Q: The target is a DUF1850 domain-containing protein: MTGKLLAAAMMILAGTFTASLFQSDEEHVRLIFEEARTGEVLLEAEANKGDRLTFSWIHSVEKTPWNETYEIQEDNSLLLKSTSFASYGAGVPHQKGEMKIENGLITYDNIDEHIDNLSWIHSHEANHEMNLNNEIILSVNDLPHHEAIRLTVKKR

The starting minibinder is: MSEEKKEIKEKMKELLEMIEEREDKKDILKKAEEIVEAMGIGDDIKEFLEYLKEKVKDADDDDDELYEDFMNFYRIIRYVFLASQ

Backbone model:
């Protein structure tokens, strides 16, 4: 192999290696929990694109479980995948699209709605918790009671 | 998406922002009423709205649980809106 051909091959290999390193860094994201009114960062967690978030709490009045599942997207948005909560009697339509009512529990699967940020009013009585895949990343006491919280996904 | 659905989606975004910013409870309730009217929702969501109206009447100026209930209302109407597309 002539010197020019060998040098070109080595430059191709170096470029491939460099691109691989940058791709690894781009899979990592930060989950930023802010107070919605001030933008004050209250909590951070490390995650990866494609990870699943499970947001769970107890309805303060009905004392029944409520949850939502999200997937972290390549563009750092969240995709709402599903939700499950207790029916308020006839509070939600029967069999409307992907929404179903069984045994007093409403489930809505395959929603696939992109959300720029996830917001809630944090409540110690509602026991708001969040799992990343199967690990707890937010315990209820990690955030202040009755504050508006906004979760966003940022690059690392 | 129809122009009516685009307007409803915008109103829902405004409602969320009002709740996050802790805007006045009566203004939030009015926005919630506008959305219910625009969506043409049946009696079940109106029942939840009546609950909110009563809570707004009874709440102190700093009733934190009211804003939690507003957020729960927002989540429910969002699910109904998405399911209707």
């Amino acid at each position: 192999m002539t010197g020019k051909l060998l040098a070109a091959a080595m430059m191709i290999l170096a470029g491939t290696f460099t691109a691989s390193l940058f791709q690894s860094d781009e899979e990592h994201v930060r989950l930023i929990f802010e107070e919605a009114r001030t933008g004050e960062v209250l909590l951070e967690a490390e995650a990866n694109k494609g990870d699943r978030l499970t947001f769970s709490w107890i309805h303060s009045v009905e004392k029944t479980p409520w949850n939502e599942t999200y997937e972290i997207q390549e563009d750092n948005s969240l995709l709402l995948k599903s939700t499950s909560f207790a029916s308020y009697g006839a509070g939600v339509p029967h069999q409307k699209g992907e929404m179903k009512i069984e045994n007093g529990l409403i489930t809505y699967d395959n929603i696939d709605e992109h959300i720029d940020n996830l917001s809630w009013i944090h409540s110690h009585e509602a026991n708001h918790e969040m799992n990343l895949n199967n690990e707890i990343i937010l315990s209820v006491n990690d955030l202040p009671h009755h504050e508006a919280i906004r979760l966003t996904v940022k690059k690392r | 998406m129809s122009e009516e659905k685009k307007e409803i989606k915008e109103k829902m975004k405004e409602l969320l922002e009002m709740i996050e910013e802790r805007e006045d409870k009566k203004d939030i309730l009015k926005k919630a009423e506008e959305i219910v009217e625009a969506m043409g929702i049946g009696d079940d969501i109106k029942e939840f709205l009546e609950y909110l109206k009563e809570k707004v009447k009874d709440a102190d100026d700093d009733d934190d649980e009211l804003y939690e209930d507003f957020m729960n209302f927002y989540r429910i109407i969002r699910y109904v809106f998405l399911a209707s597309q």

A: All structures and binding outcomes here come from computation, not experiment.

Q: Binder N72 touches target W66, I76 touches target W66 and F85, and L82 meets target Y108 and E113. What do N72→Q, I76→F and L82→S do?

A: The predicted effect is negative. Q72 hydrogen-bonds to target W57 and H59, F76 shifts to target G91 through P93, and S82 bonds to target E113. Lost contact with the target's aromatic rings may outweigh these gains.

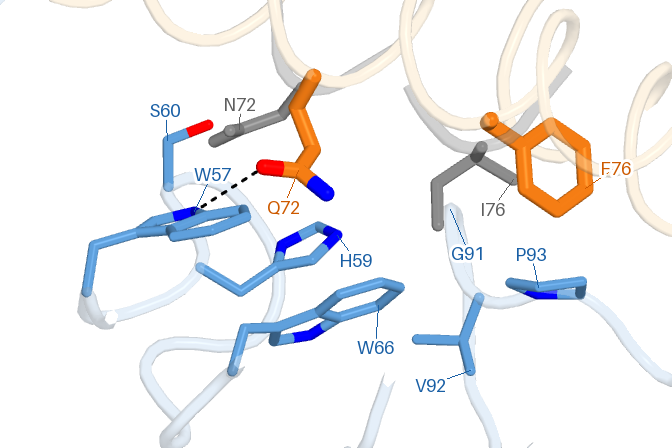
N72→Q and I76→F, with old side chains gray, new ones orange, and target residues including W57, H59 and W66 blue. Each close-up shows one of several predicted models, with close polar atoms joined by dashes; the text counts only contacts that most of the models share.

Q: What about L16→Y, E20→A and D44→V? L16 grazes target S119, E20 bonds to target S119 and R150, and D44 lies against target A90 and G91.

A: The predicted effect is strongly negative, with no reliable placement of the binder. Removing E20's polar contacts may contribute, but no swap is isolated.

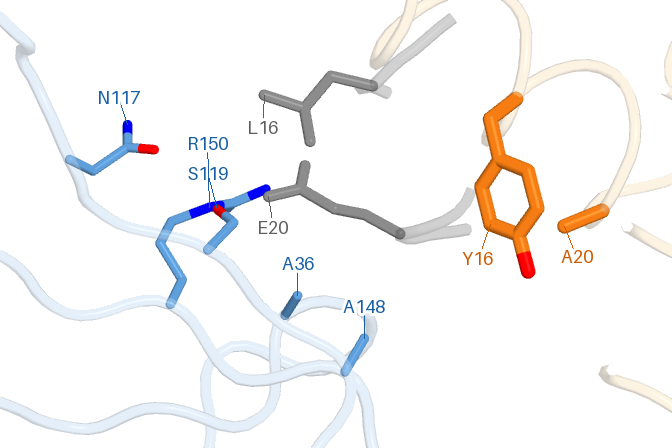
E20→A and L16→Y, overlaid on the earlier pose, near target S119 and R150.

Q: How do D69→Q, N72→E and S84→Q fare? D69 grazes target S60, N72 touches target W66, and S84 has no lasting contact.

A: Their predicted effect is positive, and this candidate becomes the reference. E72 hydrogen-bonds to target W57, H59 and S60 while keeping the W66 contact. Q69 meets target V61, and Q84 stays free. Glutamate's reach and ability to accept hydrogen bonds plausibly suit this site, though the swaps share the credit.

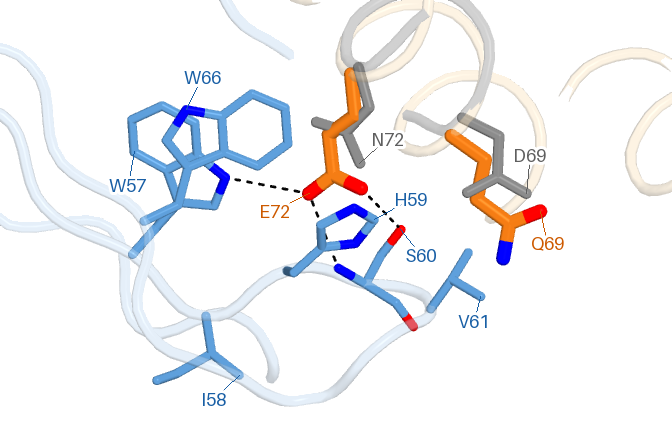
N72→E and D69→Q beside target W57, H59, S60 and V61.

Q: Binder R75 rests against target W57 and W66, forms a salt bridge with target E68, and bonds to target S119's backbone. What does R75→P do?

A: It has a strongly negative predicted effect and leaves the pose uncertain. Proline cannot supply those polar contacts and probably distorts the binder's fourth helix.

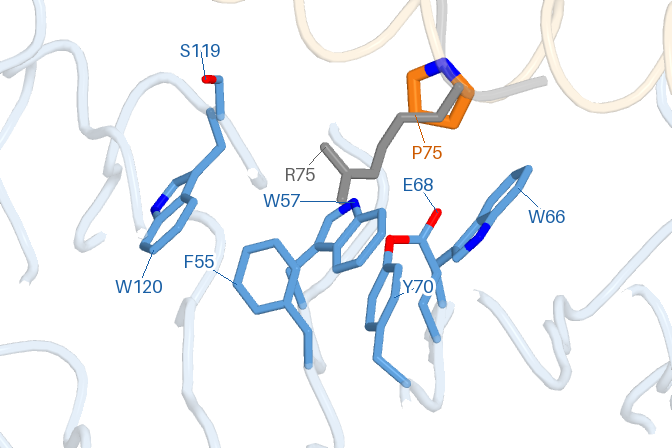
R75→P among target W57, W66, E68 and S119.

Q: And L16→E, E72→Y and R75→A? L16 touches target N117, E72 bonds to target W57, H59 and S60, and R75 pairs with target E68.

A: The predicted effect is strongly negative, and no dependable pose emerges. Stripping neighboring polar networks together is a likely cause.

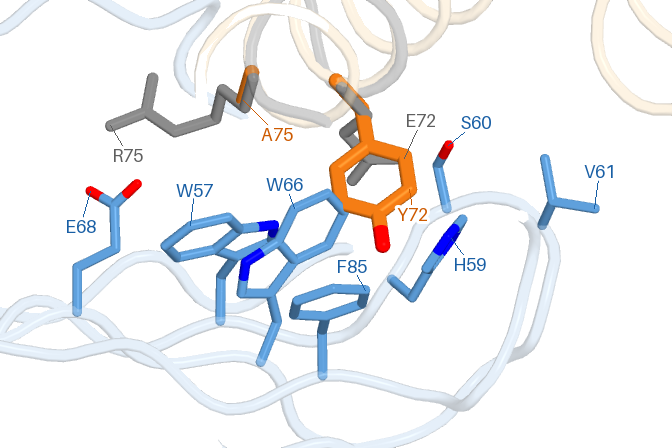
E72→Y and R75→A, overlaid on the earlier pose, near target W57, S60 and E68.

Q: Binder F48, in the third helix, touches target V61. What happens with F48→W?

A: The predicted effect is neutral, so F48 stays. W48 has no persistent target contact, suggesting that touching V61 from here matters little.

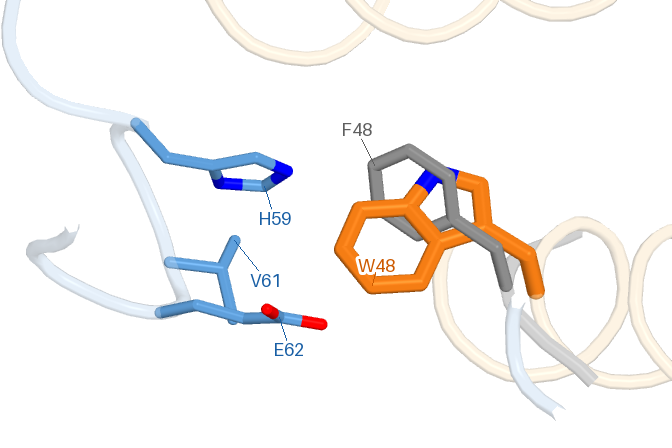
F48→W near target H59, V61 and E62.

Q: Binder K13, in the first helix, has no regular target partner. What about K13→F?

A: This is also predicted to be neutral. F13 only brushes target N117, probably too peripheral a contact to bury the ring usefully.

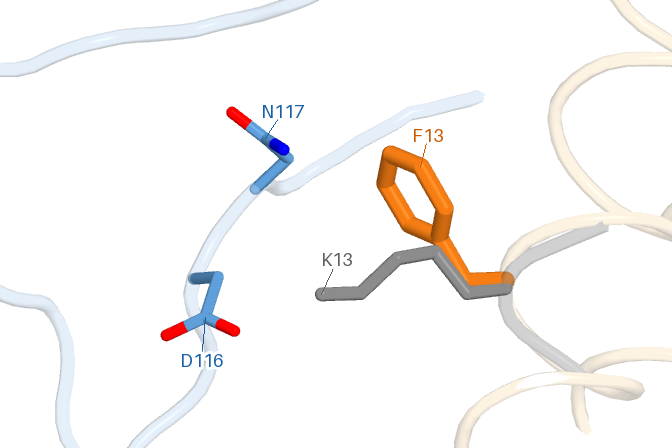
K13→F near target D116 and N117.

Q: What of R22→D, E72→S and R75→Y? Loop residue R22 sits near target R37 and bonds to target H146's backbone, while E72 and R75 engage target S60 and E68, respectively.

A: A strongly negative effect is predicted, without a trustworthy pose. Serine may be too short to replace E72, and tyrosine lacks R75's charge.

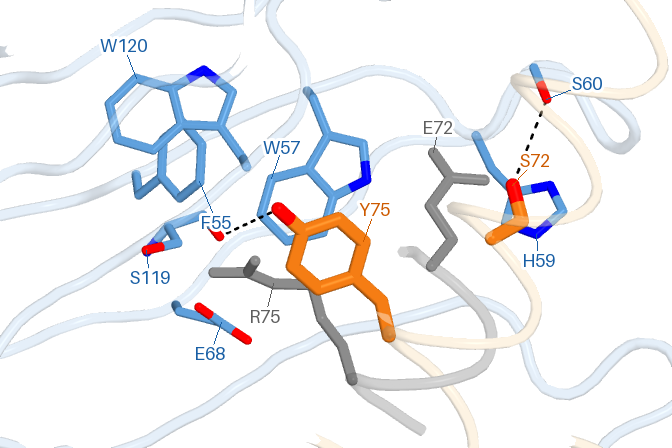
R75→Y and E72→S near target W57, S60 and E68.

Q: And R22→H alone, at that position beside target R37 and H146?

A: The predicted effect is positive, so H22 joins the reference. It keeps the backbone bond to H146 and rests against R37. Mostly uncharged, histidine probably relieves repulsion between the arginines.

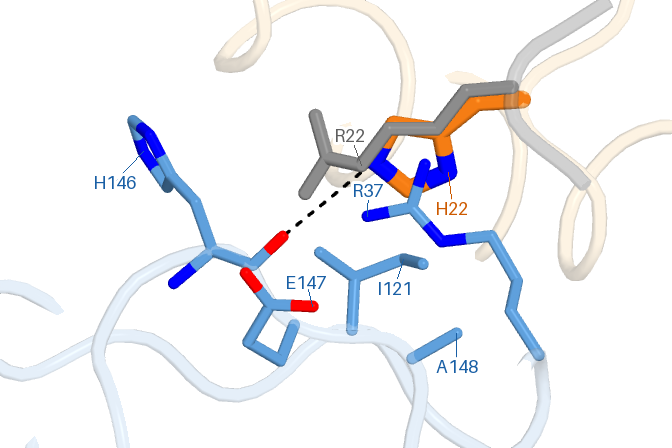
R22→H beside target R37 and H146.

Q: How about H22→E, D44→T and R75→N? H22 touches target R37, D44 touches target G91, and R75 pairs with target E68.

A: Together their predicted effect is strongly negative. E22 gains a salt bridge to R37 and T44 meets target A90 and V92, but N75 retains only target W66. Losing arginine's network likely dominates.

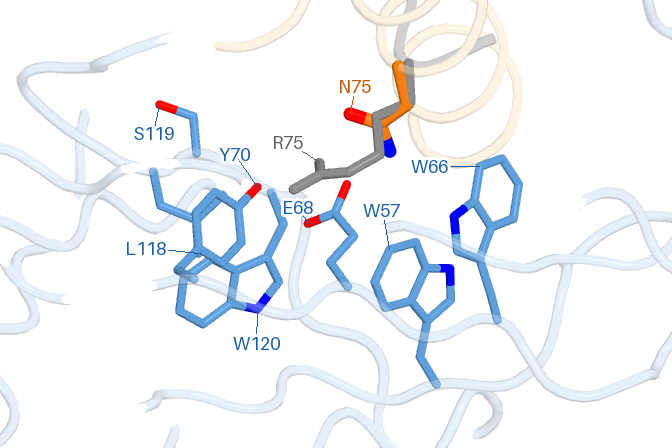
R75→N near target W57, W66 and E68.

Q: D64 touches target H146, E72 bonds to target W57, H59 and S60, and I76 touches target W66. What follows from D64→Y, E72→Q and I76→T?

A: The effect is predicted to be negative. Y64 still meets H146, Q72 keeps only the W57 hydrogen bond, and T76 leaves W66 for target G91 and V92. A thinner polar network or reduced hydrophobic contact could be responsible.

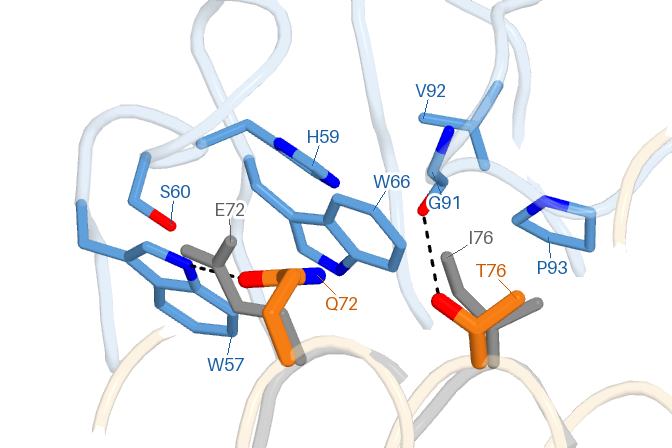
E72→Q and I76→T near target W57, S60, W66 and G91.

Q: Suppose that same E72→Q comes with Y79→W and L82→Y? Y79 hydrogen-bonds to target W66, E68 and T83, and L82 touches target Y108 and E113.

A: The predicted effect is strongly negative. Q72 again loses bonds, Y82 trades Y108 for target I111 while bonding to E113, and W79 makes none of tyrosine's hydrogen bonds. The missing hydroxyl may matter, though it is not tested alone.

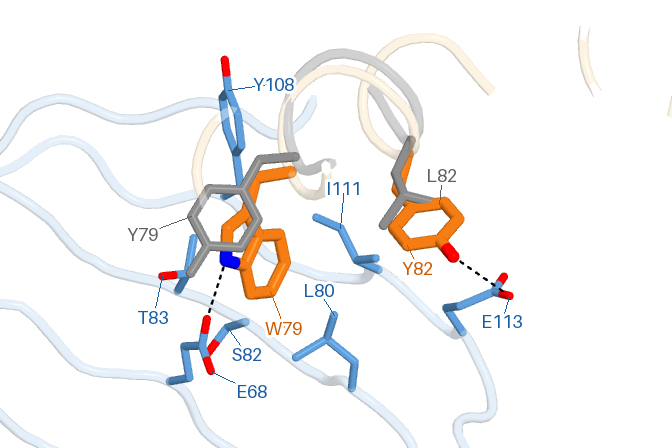
Y79→W and L82→Y near target T83, Y108, I111 and E113.

Q: What about I19→V, E20→V and R75→F? I19 touches target I121, E20 bonds to target S119 and R150, and R75 bonds to target E68 and S119.

A: This candidate's predicted effect is negative. V19 keeps I121, V20 makes only glancing contacts, and F75 nestles against target W57, E68, L118 and W120. Nonpolar contact apparently cannot replace the lost bonds.

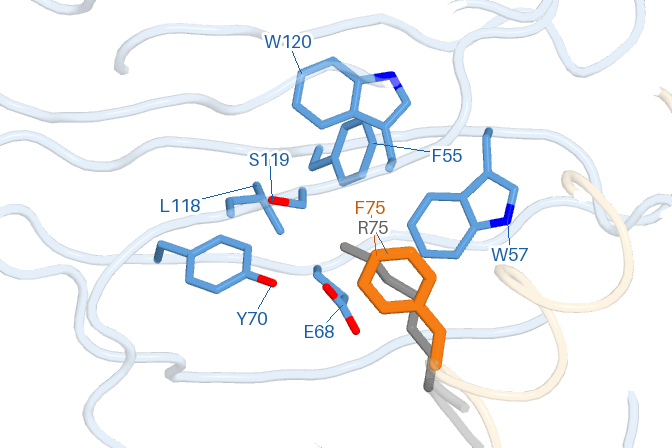
R75→F among target W57, E68, L118 and W120.

Q: Binder H22 touches target R37 and bonds to target H146's backbone. What does H22→L do?

A: The predicted effect is neutral, and H22 stays. Leucine touches R37 without making the bond, supporting the idea that shedding arginine's charge is what counts.

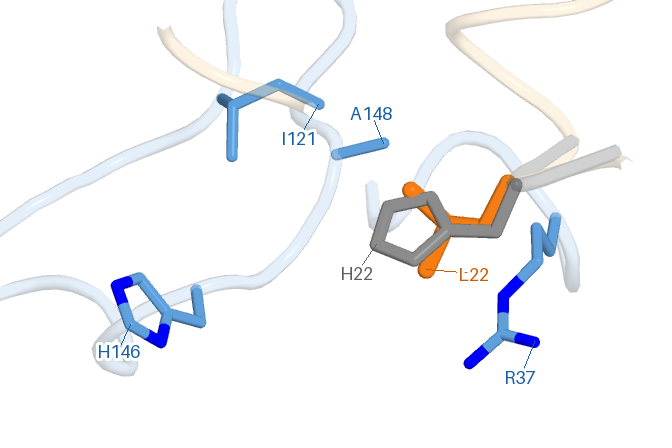
H22→L beside target R37 and H146.

Q: And L16→Y, Y51→W and E68→G? L16 grazes target S119, Y51 touches target V61, and the binder's own E68 meets target S60, I121 and S123.

A: Essentially no change is predicted. Y16 bonds to S119's backbone, W51 keeps V61, and G68 merely skims I121. Either the glutamate is dispensable or gains offset its loss.

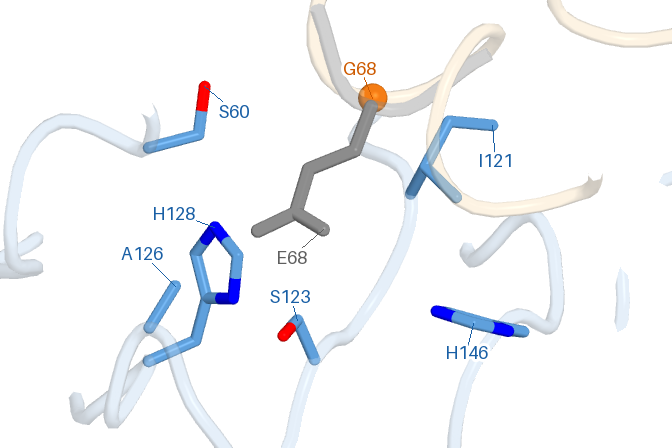
Binder E68→G near target S60, I121 and S123.

Q: K9 and E20 form salt bridges with target E113 and R150, respectively, and binder E68 bonds to target S123. How do K9→P, E20→Q and E68→Q fare?

A: Their predicted effect is neutral. Both bridges vanish, but Q20 still hydrogen-bonds to target S119, and Q68 to S123. These charges seem nonessential.

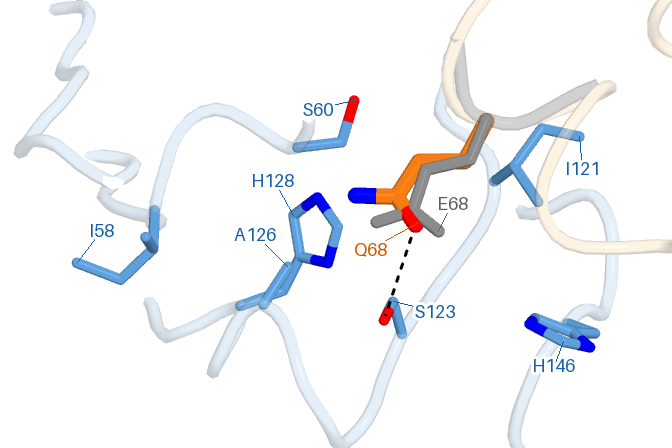
Binder E68→Q near target S60, I121 and S123.

Q: In the reference, binder F48 only grazes target V61. What about F48→S?

A: The predicted effect is negative. S48 skims target G91, while binder H22 and E72 lose bonds to target H146 and H59. Neutral candidates lose those too, so contacts explain little. A bulky ring may support the binder's own fold.

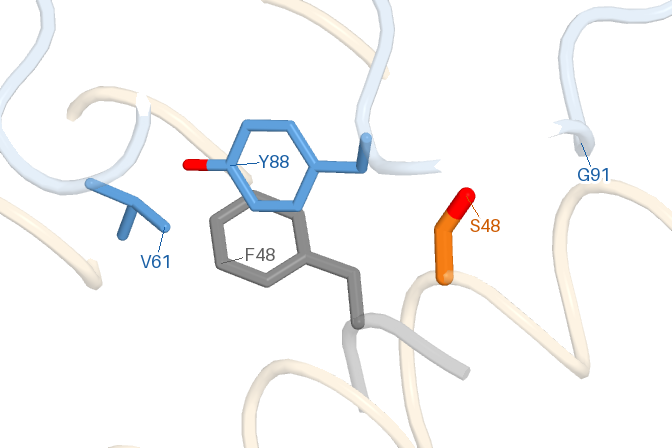
F48→S near target V61, Y88 and G91.

Q: What do L49→A, D64→Q and E68→H do? L49 has no stable target contact, D64 touches target H146, and binder E68 meets target S60, I121 and S123.

A: The predicted effect is positive, making this the reference. A49 stays off the interface, Q64 keeps H146, and H68 lies against target I121, S123, A126 and H128. Binder E65 takes over the hydrogen bond to S123. Histidine's ring may fit this patch better, although its contribution is not isolated.

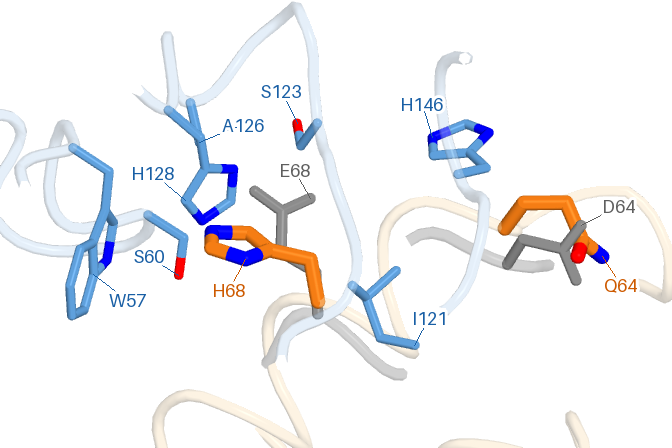
Binder E68→H and D64→Q near target I121, A126, H128 and H146.

Q: Which design is best overall?

A: That reference, predicted to be far better than the start. It carries R22→H, L49→A, D64→Q, E68→H, D69→Q, N72→E and S84→Q.

Its sequence is: MSEEKKEIKEKMKELLEMIEEHEDKKDILKKAEEIVEAMGIGDDIKEFAEYLKEKVKDADDDDQELYHQFMEFYRIIRYVFLAQQ

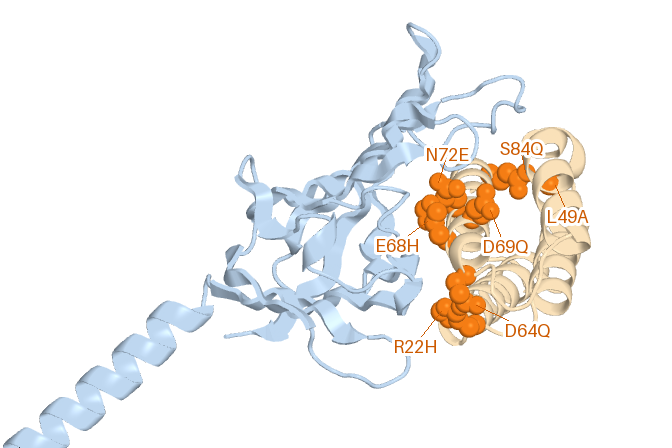
The whole final complex, with the target pale blue, the binder pale orange, and changed side chains as orange spheres.

Q: What does this target want from a binder?

A: The predictions favor an interface centered on the binder's fourth helix. There, E72 accepts hydrogen bonds from target W57 and S60, R75 links target E68 and S119, and Y79 bonds to target W66, E68 and T83. Every candidate replacing R75 fares worse, while the evidence for E72 and Y79 comes only from combined swaps.

Around that core, the predictions favor an uncharged binder residue 22 beside target R37 and an aromatic at binder position 48. More tentatively, they favor histidine at binder 68, hydrophobic side chains at 76 and 82, and a hydrogen-bonding one at 20. They disfavor arginine facing target R37, proline at binder 75, and trading the core's polar bonds for bulk.